User: The target is a nucleotidyltransferase domain-containing protein from Lachnospiraceae, possibly just one domain of it, and I have a 76-residue minibinder.

Target: MKKGKTLDMMKLAKIKGEISMEEKDRRELDEIVQAITSVVEIEEIYLFGSFAYGTPTKDSDFDLYVVLVDGIERPLRAIQKMNMAIARMDIRSVDILADESERFHAKCTAMTLERTIYERGIKLYERNIQLSQSMA

Starting design: SEEEEKEDRELEDLIFELLSQVFDAFEEGQKRKFRRVMRRLERKIKRIMKSTNVKESFKRNLRKQLRLARAAEKLQ

The predicted pose of the binder on its target:
Amino acid sequence: MKKGKTLDMMKLAKIKGEISMEEKDRRELDEIVQAITSVVEIEEIYLFGSFAYGTPTKDSDFDLYVVLVDGIERPLRAIQKMNMAIARMDIRSVDILADESERFHAKCTAMTLERTIYERGIKLYERNIQLSQSMA
Amino acid sequence: SEEEEKEDRELEDLIFELLSQVFDAFEEGQKRKFRRVMRRLERKIKRIMKSTNVKESFKRNLRKQLRLARAAEKLQ
Repeated sequence: MKKGKTLDMMKLAKIKGEISMEEKDRRELDEIVQAITSVVEIEEIYLFGSFAYGTPTKDSDFDLYVVLVDGIERPLRAIQKMNMAIARMDIRSVDILADESERFHAKCTAMTLERTIYERGIKLYERNIQLSQSMA
Repeated sequence: SEEEEKEDRELEDLIFELLSQVFDAFEEGQKRKFRRVMRRLERKIKRIMKSTNVKESFKRNLRKQLRLARAAEKLQ
């Protein structure tokens, strides 16, 4: 199994410009990513919804899409494990969607929510970057 | 109180165990076990929702997990 790392999502957001996030929200997202990557095998995590391309409020949920490693477990079970992992955190409400990587990318070829997330979402996590082969 | 906090922590741990058992039963197609554990889970969640020491964020998370368990039941 490949180990991934959390991307520096706040630097990435600043490089793309115009997205501003309060320090508290950034810290909560970092903690959430660490918790859910500890319990399921994940390829990528995207932030979408109001925090990614809308106008978030104090009551806005974090909307996360979790791209799962294929063939490990059914998405419903993975979603439950992830919700359990963050249950005791004192954080804003989190909505977690998930699908296996193959199905996620297949959905991206059509006019789907997944395509919008792939194109406009903020990537918070990516499994294992192999620098020696791809430099990209 | 310290006694109430300990009781709440024990209840939380039990709820997590019951959630695990519900989804194990779902994955294994054990409908009778699923229903039995689900009823126990619902009773324990109802009890912890009345606690004044349990954070609202935890209660919101439990409502989402219960909803997921009910969705799994319908898929059987």

How does it sit?

Advisor: The structures and outcomes here are model predictions, so experiments could show something different. The binder's first and third helices lie against the target's helix spanning Leu76 to Ala87 and the loop and strand beyond. Binder Phe16, Phe23, Phe26, Phe58 and Leu68 supply nonpolar packing, while its acidic residues pair with target Arg74, Arg77 and Arg88. This design is our initial reference, the best so far, on which each variant is built.

User: Binder Arg9 sits near like-charged target Arg88, Lys55 touches target Asp90, Lys64 bonds to target Ser93 and Asp95, and Gln65 meets target Asn83. Do Arg9Ile, Lys55Arg, Lys64Arg and Gln65His make a better binder?

Advisor: No, a far worse one is predicted. No reliable pose emerges, and the blame can't be assigned to any one replacement.

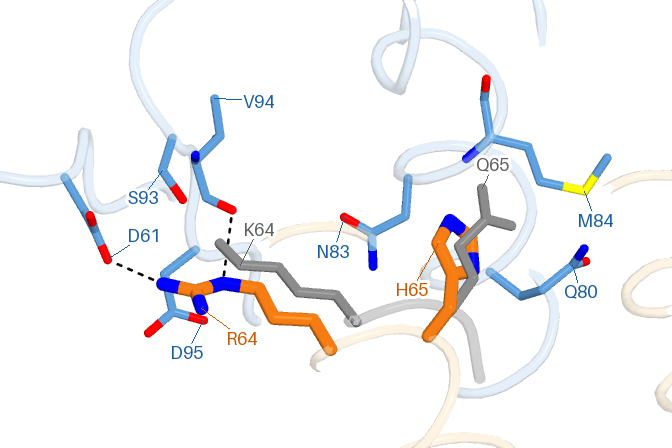
Lys64Arg and Gln65His near target Asn83, Ser93 and Asp95, with old side chains gray, new ones orange and target residues blue. Throughout, dashed lines are the polar contacts of just the one model drawn; some don't hold up in repeat predictions, and the text doesn't count them.

User: I'm planning Phe58Asp, where the ring rests on target Ala87 and Arg88. What happens to binding?

Advisor: Predicted binding falls sharply, and the binder's placement becomes uncertain. A short, charged side chain probably can't substitute for a ring covering alanine and the arginine's hydrocarbon stem.

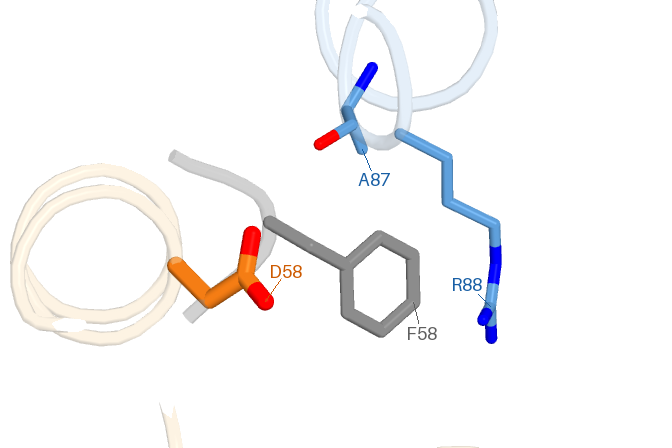
Phe58Asp with target Ala87 and Arg88.

User: Binder Phe16 covers target Met84, Ala87 and Arg88, and Lys64 pairs with target Asp95. How does Phe16Val with Lys64Arg rank?

Advisor: Below the reference in predicted binding. Val16 reaches only target Met84, and Arg64 trades the Ser93 and Asp95 bonds for a hydrogen bond to target Val94's backbone. Binder Glu12 also loses its salt bridge. Either replacement could be responsible.

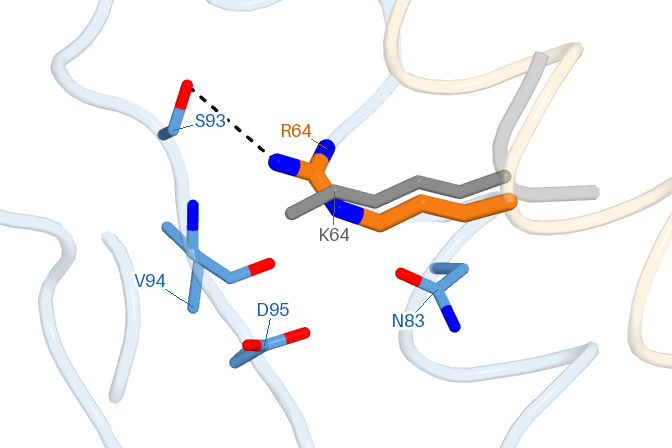
Lys64Arg with target Ser93, Val94 and Asp95.

User: Binder Glu27 lies against target Arg77 and pairs with Arg74, while Leu68 touches target Ile79. So if I introduce Glu27Ala and Leu68Tyr, does binding go down?

Advisor: Yes, it's predicted to drop. Tyr68 contacts target Leu76, Ile79 and the Ile96 backbone, but Ala27 has only a backbone hydrogen bond to target Arg74. The lost salt bridge may outweigh the additions, or tyrosine may fit poorly.

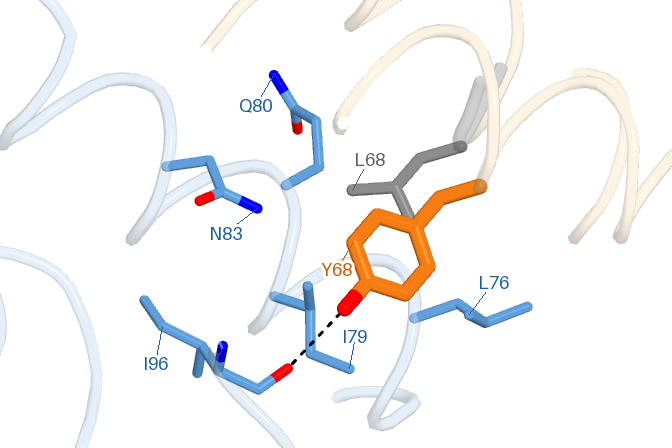
Leu68Tyr with target Leu76, Ile79 and Ile96.

User: Explain what Phe26Tyr, Phe58Trp, Gln65Glu and Ala69Val do. Binder Phe26 meets target Arg74 and Leu76, Phe58 target Ala87 and Arg88, and Gln65 target Asn83; Ala69 has no lasting contact.

Advisor: They severely impair predicted binding, leaving no dependable pose. Extra bulk or the new charge might be the cause.

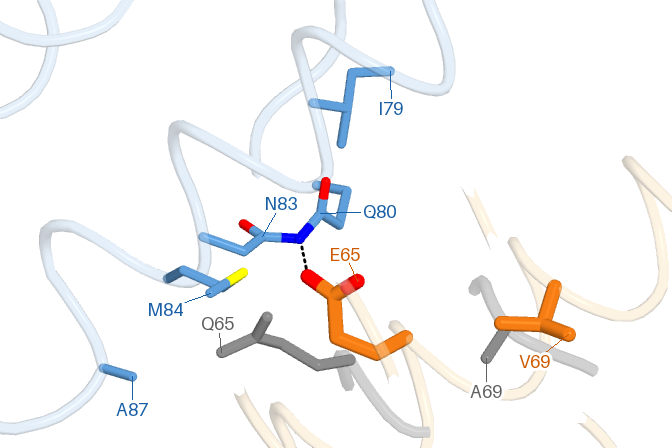
Gln65Glu and Ala69Val near target Gln80, Asn83 and Met84.

User: Binder Ala71 has no stable contact with the target. Would Ala71Lys hurt?

Advisor: No, it's predicted to help. Lys71 reaches target Leu76, probably extending the nonpolar contact with its long stem, although binder Ser57 loses its hydrogen bond to target Met89's backbone. This variant becomes the reference.

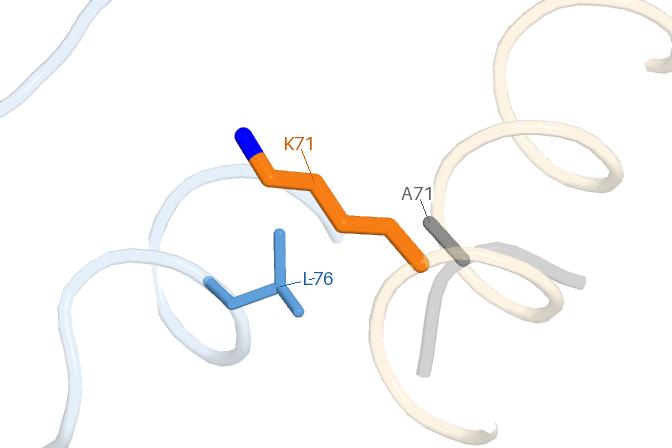
Ala71Lys with target Leu76.

User: Binder Phe23 now lies across target Leu76, Arg77 and Gln80, and Leu68 against target Ile79. Do Phe23Trp and Leu68Gln improve the binder?

Advisor: No, the prediction is much worse. Trp23 loses target Arg77, Gln68 only grazes target Ile79, and binder Phe26 leaves target Arg74. Together, a larger ring and a polar amide seem to disrupt this patch.

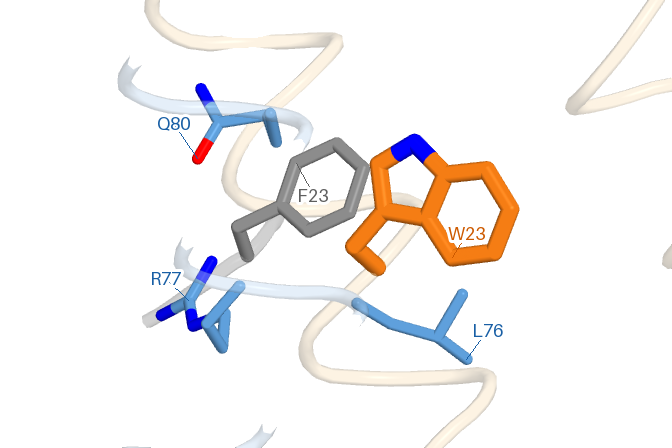
Phe23Trp with target Leu76, Arg77 and Gln80.

User: I'm planning Ser20Pro, Glu27Tyr, Phe58Ile and Lys64Glu. Ser20 brushes target Arg77 and Met84, Glu27 touches target Arg74 and Arg77, Phe58 covers target Ala87 and Arg88, and Lys64 bonds to target Ser93 through Asp95. What happens?

Advisor: Predicted binding decreases steeply, with no trustworthy pose. Proline could distort the helix and Glu64 could repel target Asp95, but neither is tested alone.

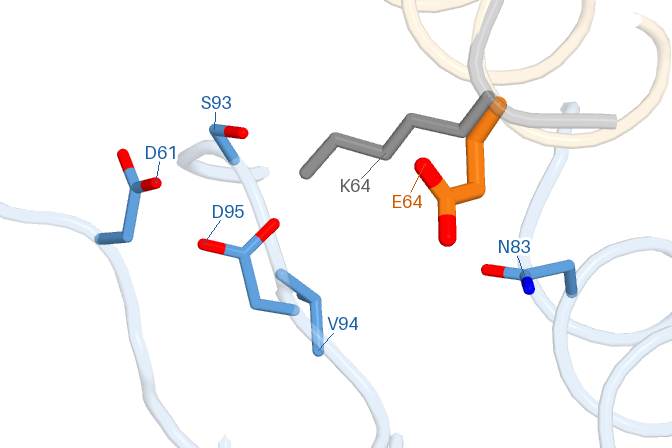
Lys64Glu, overlaid on the reference pose, near target Ser93, Val94 and Asp95.

User: Binder Glu12 forms a salt bridge with target Arg88. Where does Glu12Met rank?

Advisor: Its predicted binding is below the reference. Met12 lies against that arginine, but here the nonpolar contact apparently doesn't repay the lost charge pairing.

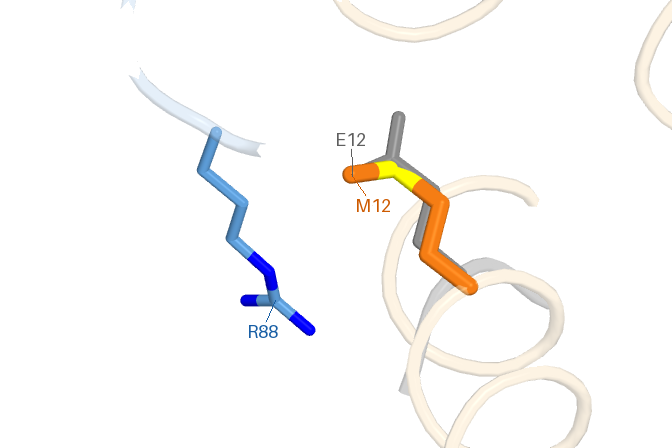
Glu12Met with target Arg88.

User: So if I introduce Glu12Val at that salt bridge, plus Phe23Met over target Leu76, Arg77 and Gln80, does binding go down?

Advisor: Yes, a large drop is predicted. Val12 hardly reaches target Arg88, and binder Glu27 leaves target Arg74. Met23 keeps the same neighbors, though perhaps it fills the space less well than a ring.

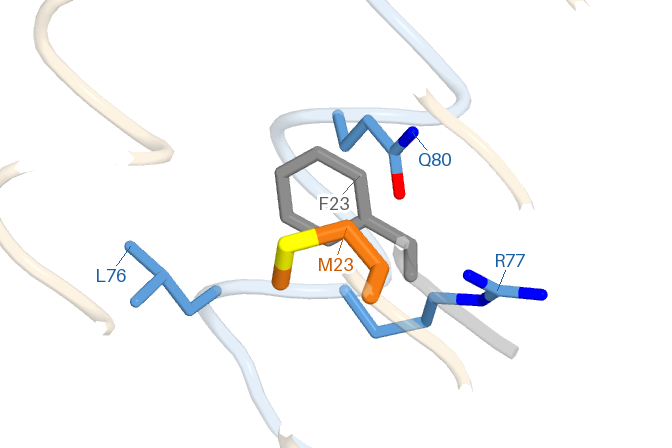
Phe23Met with target Leu76, Arg77 and Gln80.

User: Explain the effect of Leu19Ile and Arg67Lys. Leu19 only skims target Gln80 and Met84, and Arg67 has no consistent contact.

Advisor: They enhance predicted binding and join the reference. Ile19 settles against both target residues, binder Leu68 adds target Leu76 and Gln80, and binder Ser57 regains its hydrogen bond. Lys67 still has no steady partner, so isoleucine's shape is the likelier cause, though it isn't isolated.

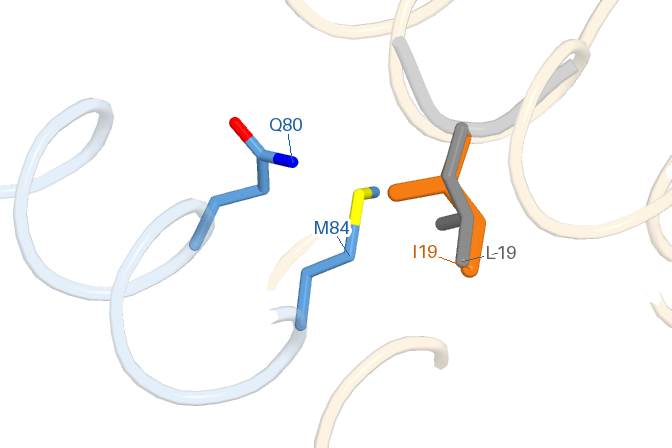
Leu19Ile with target Gln80 and Met84.

User: Would Phe23Leu, Glu27Arg, Gln65Arg and Leu75Tyr hurt? Phe23 spans target Leu76, Arg77 and Gln80, Glu27 touches target Arg77, Gln65 meets target Asn83, and Leu75 grazes target Leu76.

Advisor: Yes, they're predicted to hurt badly, and no clear pose is found. Removing the ring and adding positive charge near the target's arginines are both plausible causes.

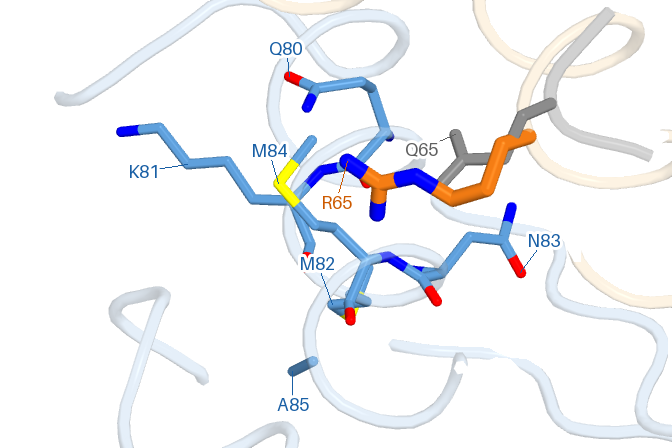
Gln65Arg, overlaid on the reference pose, near target Gln80, Asn83 and Met84.

User: Binder Glu12 still pairs with target Arg88, and Phe16 covers target Met84, Ala87 and Arg88. Do Glu12Met and Phe16Thr make a better binder?

Advisor: No, it's predicted to be about the same, so the reference stays. Met12 lies along target Arg88 and bonds to it through the backbone. Thr16 keeps target Met84 and hydrogen-bonds to Arg88, perhaps offsetting the missing salt bridge.

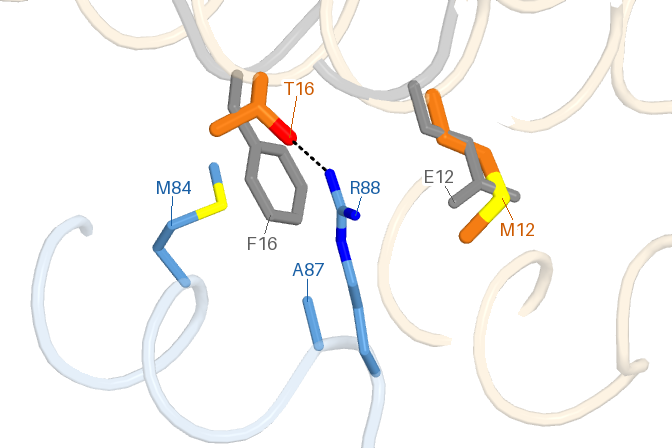
Phe16Thr and Glu12Met with target Met84, Ala87 and Arg88.

User: I'm planning Phe23Gln, Asp24Thr, Arg60Gly and Leu75Gln. Phe23 and Leu75 adjoin target Leu76, Asp24 pairs with target Arg77, and Arg60 bonds to target Ile91's backbone. What happens?

Advisor: Computed binding decreases greatly, without a convincing pose. Removing a ring, an acid and a hydrogen-bond donor together probably strips away too much support.

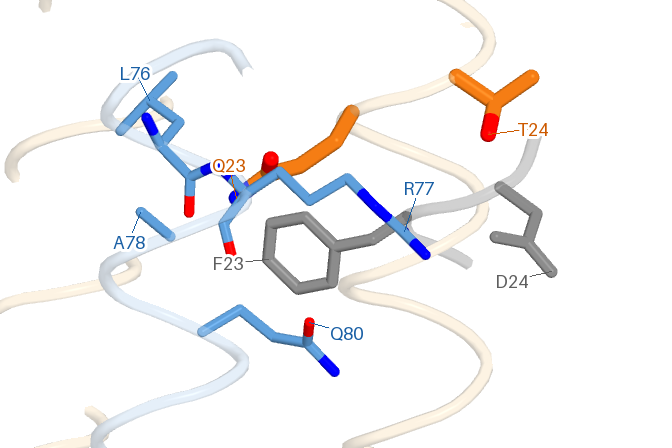
Phe23Gln and Asp24Thr near target Leu76, Arg77 and Gln80.

User: How does Asp13Tyr with Lys55Leu, Phe58Asp and Ala72Leu rank? Asp13 pairs with target Arg88, Lys55 touches target Asp90, Phe58 covers target Ala87 and Arg88, and Ala72 skims target Leu76.

Advisor: Far below the reference in the predictions, with the placement unresolved. Phe58Asp did this alone earlier, so it may be sufficient here.

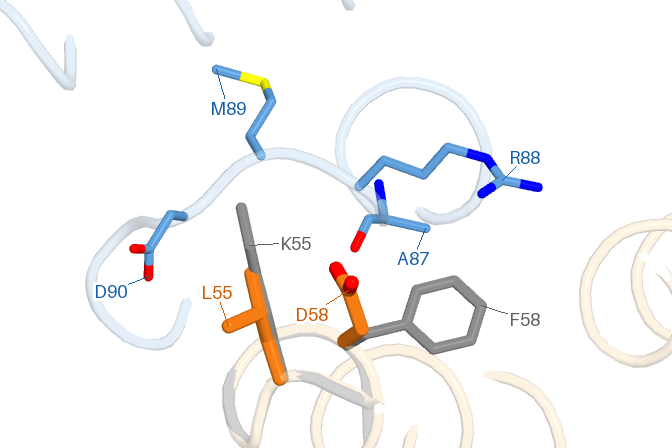
Phe58Asp and Lys55Leu, overlaid on the reference pose, near target Ala87, Arg88 and Asp90.

User: Binder Glu12, Phe16 and Phe58 all meet target Arg88, and Ser20 brushes target Arg77. So if I introduce Glu12Met, Phe16Thr, Ser20Asn and Phe58Tyr, does binding go down?

Advisor: No, it's predicted to go up, and all four are kept. Met12 and Thr16 make the same contacts as when paired before. Asn20 hydrogen-bonds to target Gln80, Tyr58 preserves the ring's packing, and binder Gln65 gains target Met84. Since Glu12Met with Phe16Thr was level, the gain probably comes from Ser20Asn, Phe58Tyr or both.

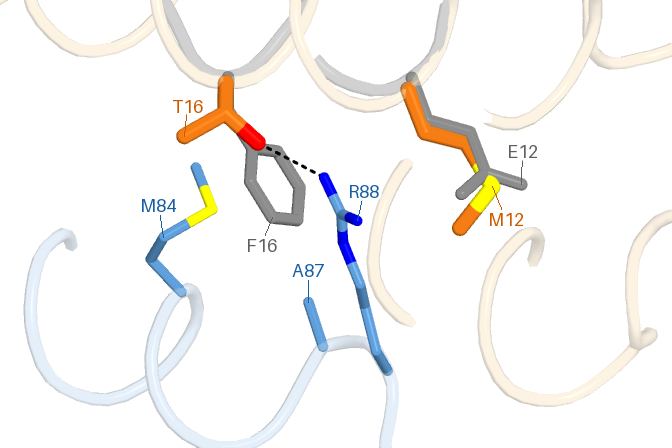
Phe16Thr and Glu12Met beside target Met84, Ala87 and Arg88.

User: Which design is best overall, and what does this target want?

Advisor: That last variant is best, with a confidently modelled interface and far better predicted binding than the start. It carries Glu12Met, Phe16Thr, Leu19Ile, Ser20Asn, Phe58Tyr, Arg67Lys and Ala71Lys.

Final design: SEEEEKEDRELMDLITELINQVFDAFEEGQKRKFRRVMRRLERKIKRIMKSTNVKESYKRNLRKQLKLARKAEKLQ

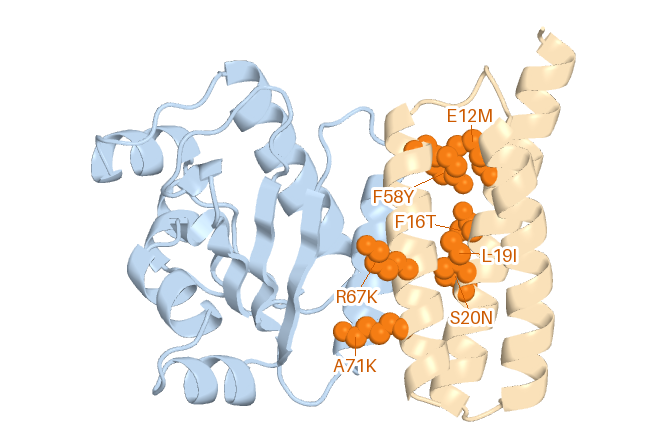
The final complex, with the target pale blue, the binder pale orange and side chains that differ from the start as orange spheres.

The predictions favor nonpolar cover along the target's helix: binder Phe23, Phe26 and Leu68 around target Leu76, Ile19 against target Gln80 and Met84, and phenylalanine or tyrosine at binder position 58 over target Ala87 and Arg88. A lysine at binder position 71 also helps.

Around that core, the favored design has acids at binder positions 13, 24 and 27 facing target Arg88, Arg77 and Arg74, and lysines at 55 and 64 facing target Asp90 and Asp95. Binder Thr16 and Asn20 hydrogen-bond to side-chain-rich stretches of the target at Arg88 and Gln80, while binder Ser57, Arg60 and Asn61 hold the target's backbone.

The clearest things to avoid are aspartate at binder position 58 and removing Glu12's charge without compensation. Every variant replacing binder Phe23, Glu27, Lys64 or Leu68 also fares worse in the predictions, though always alongside other replacements.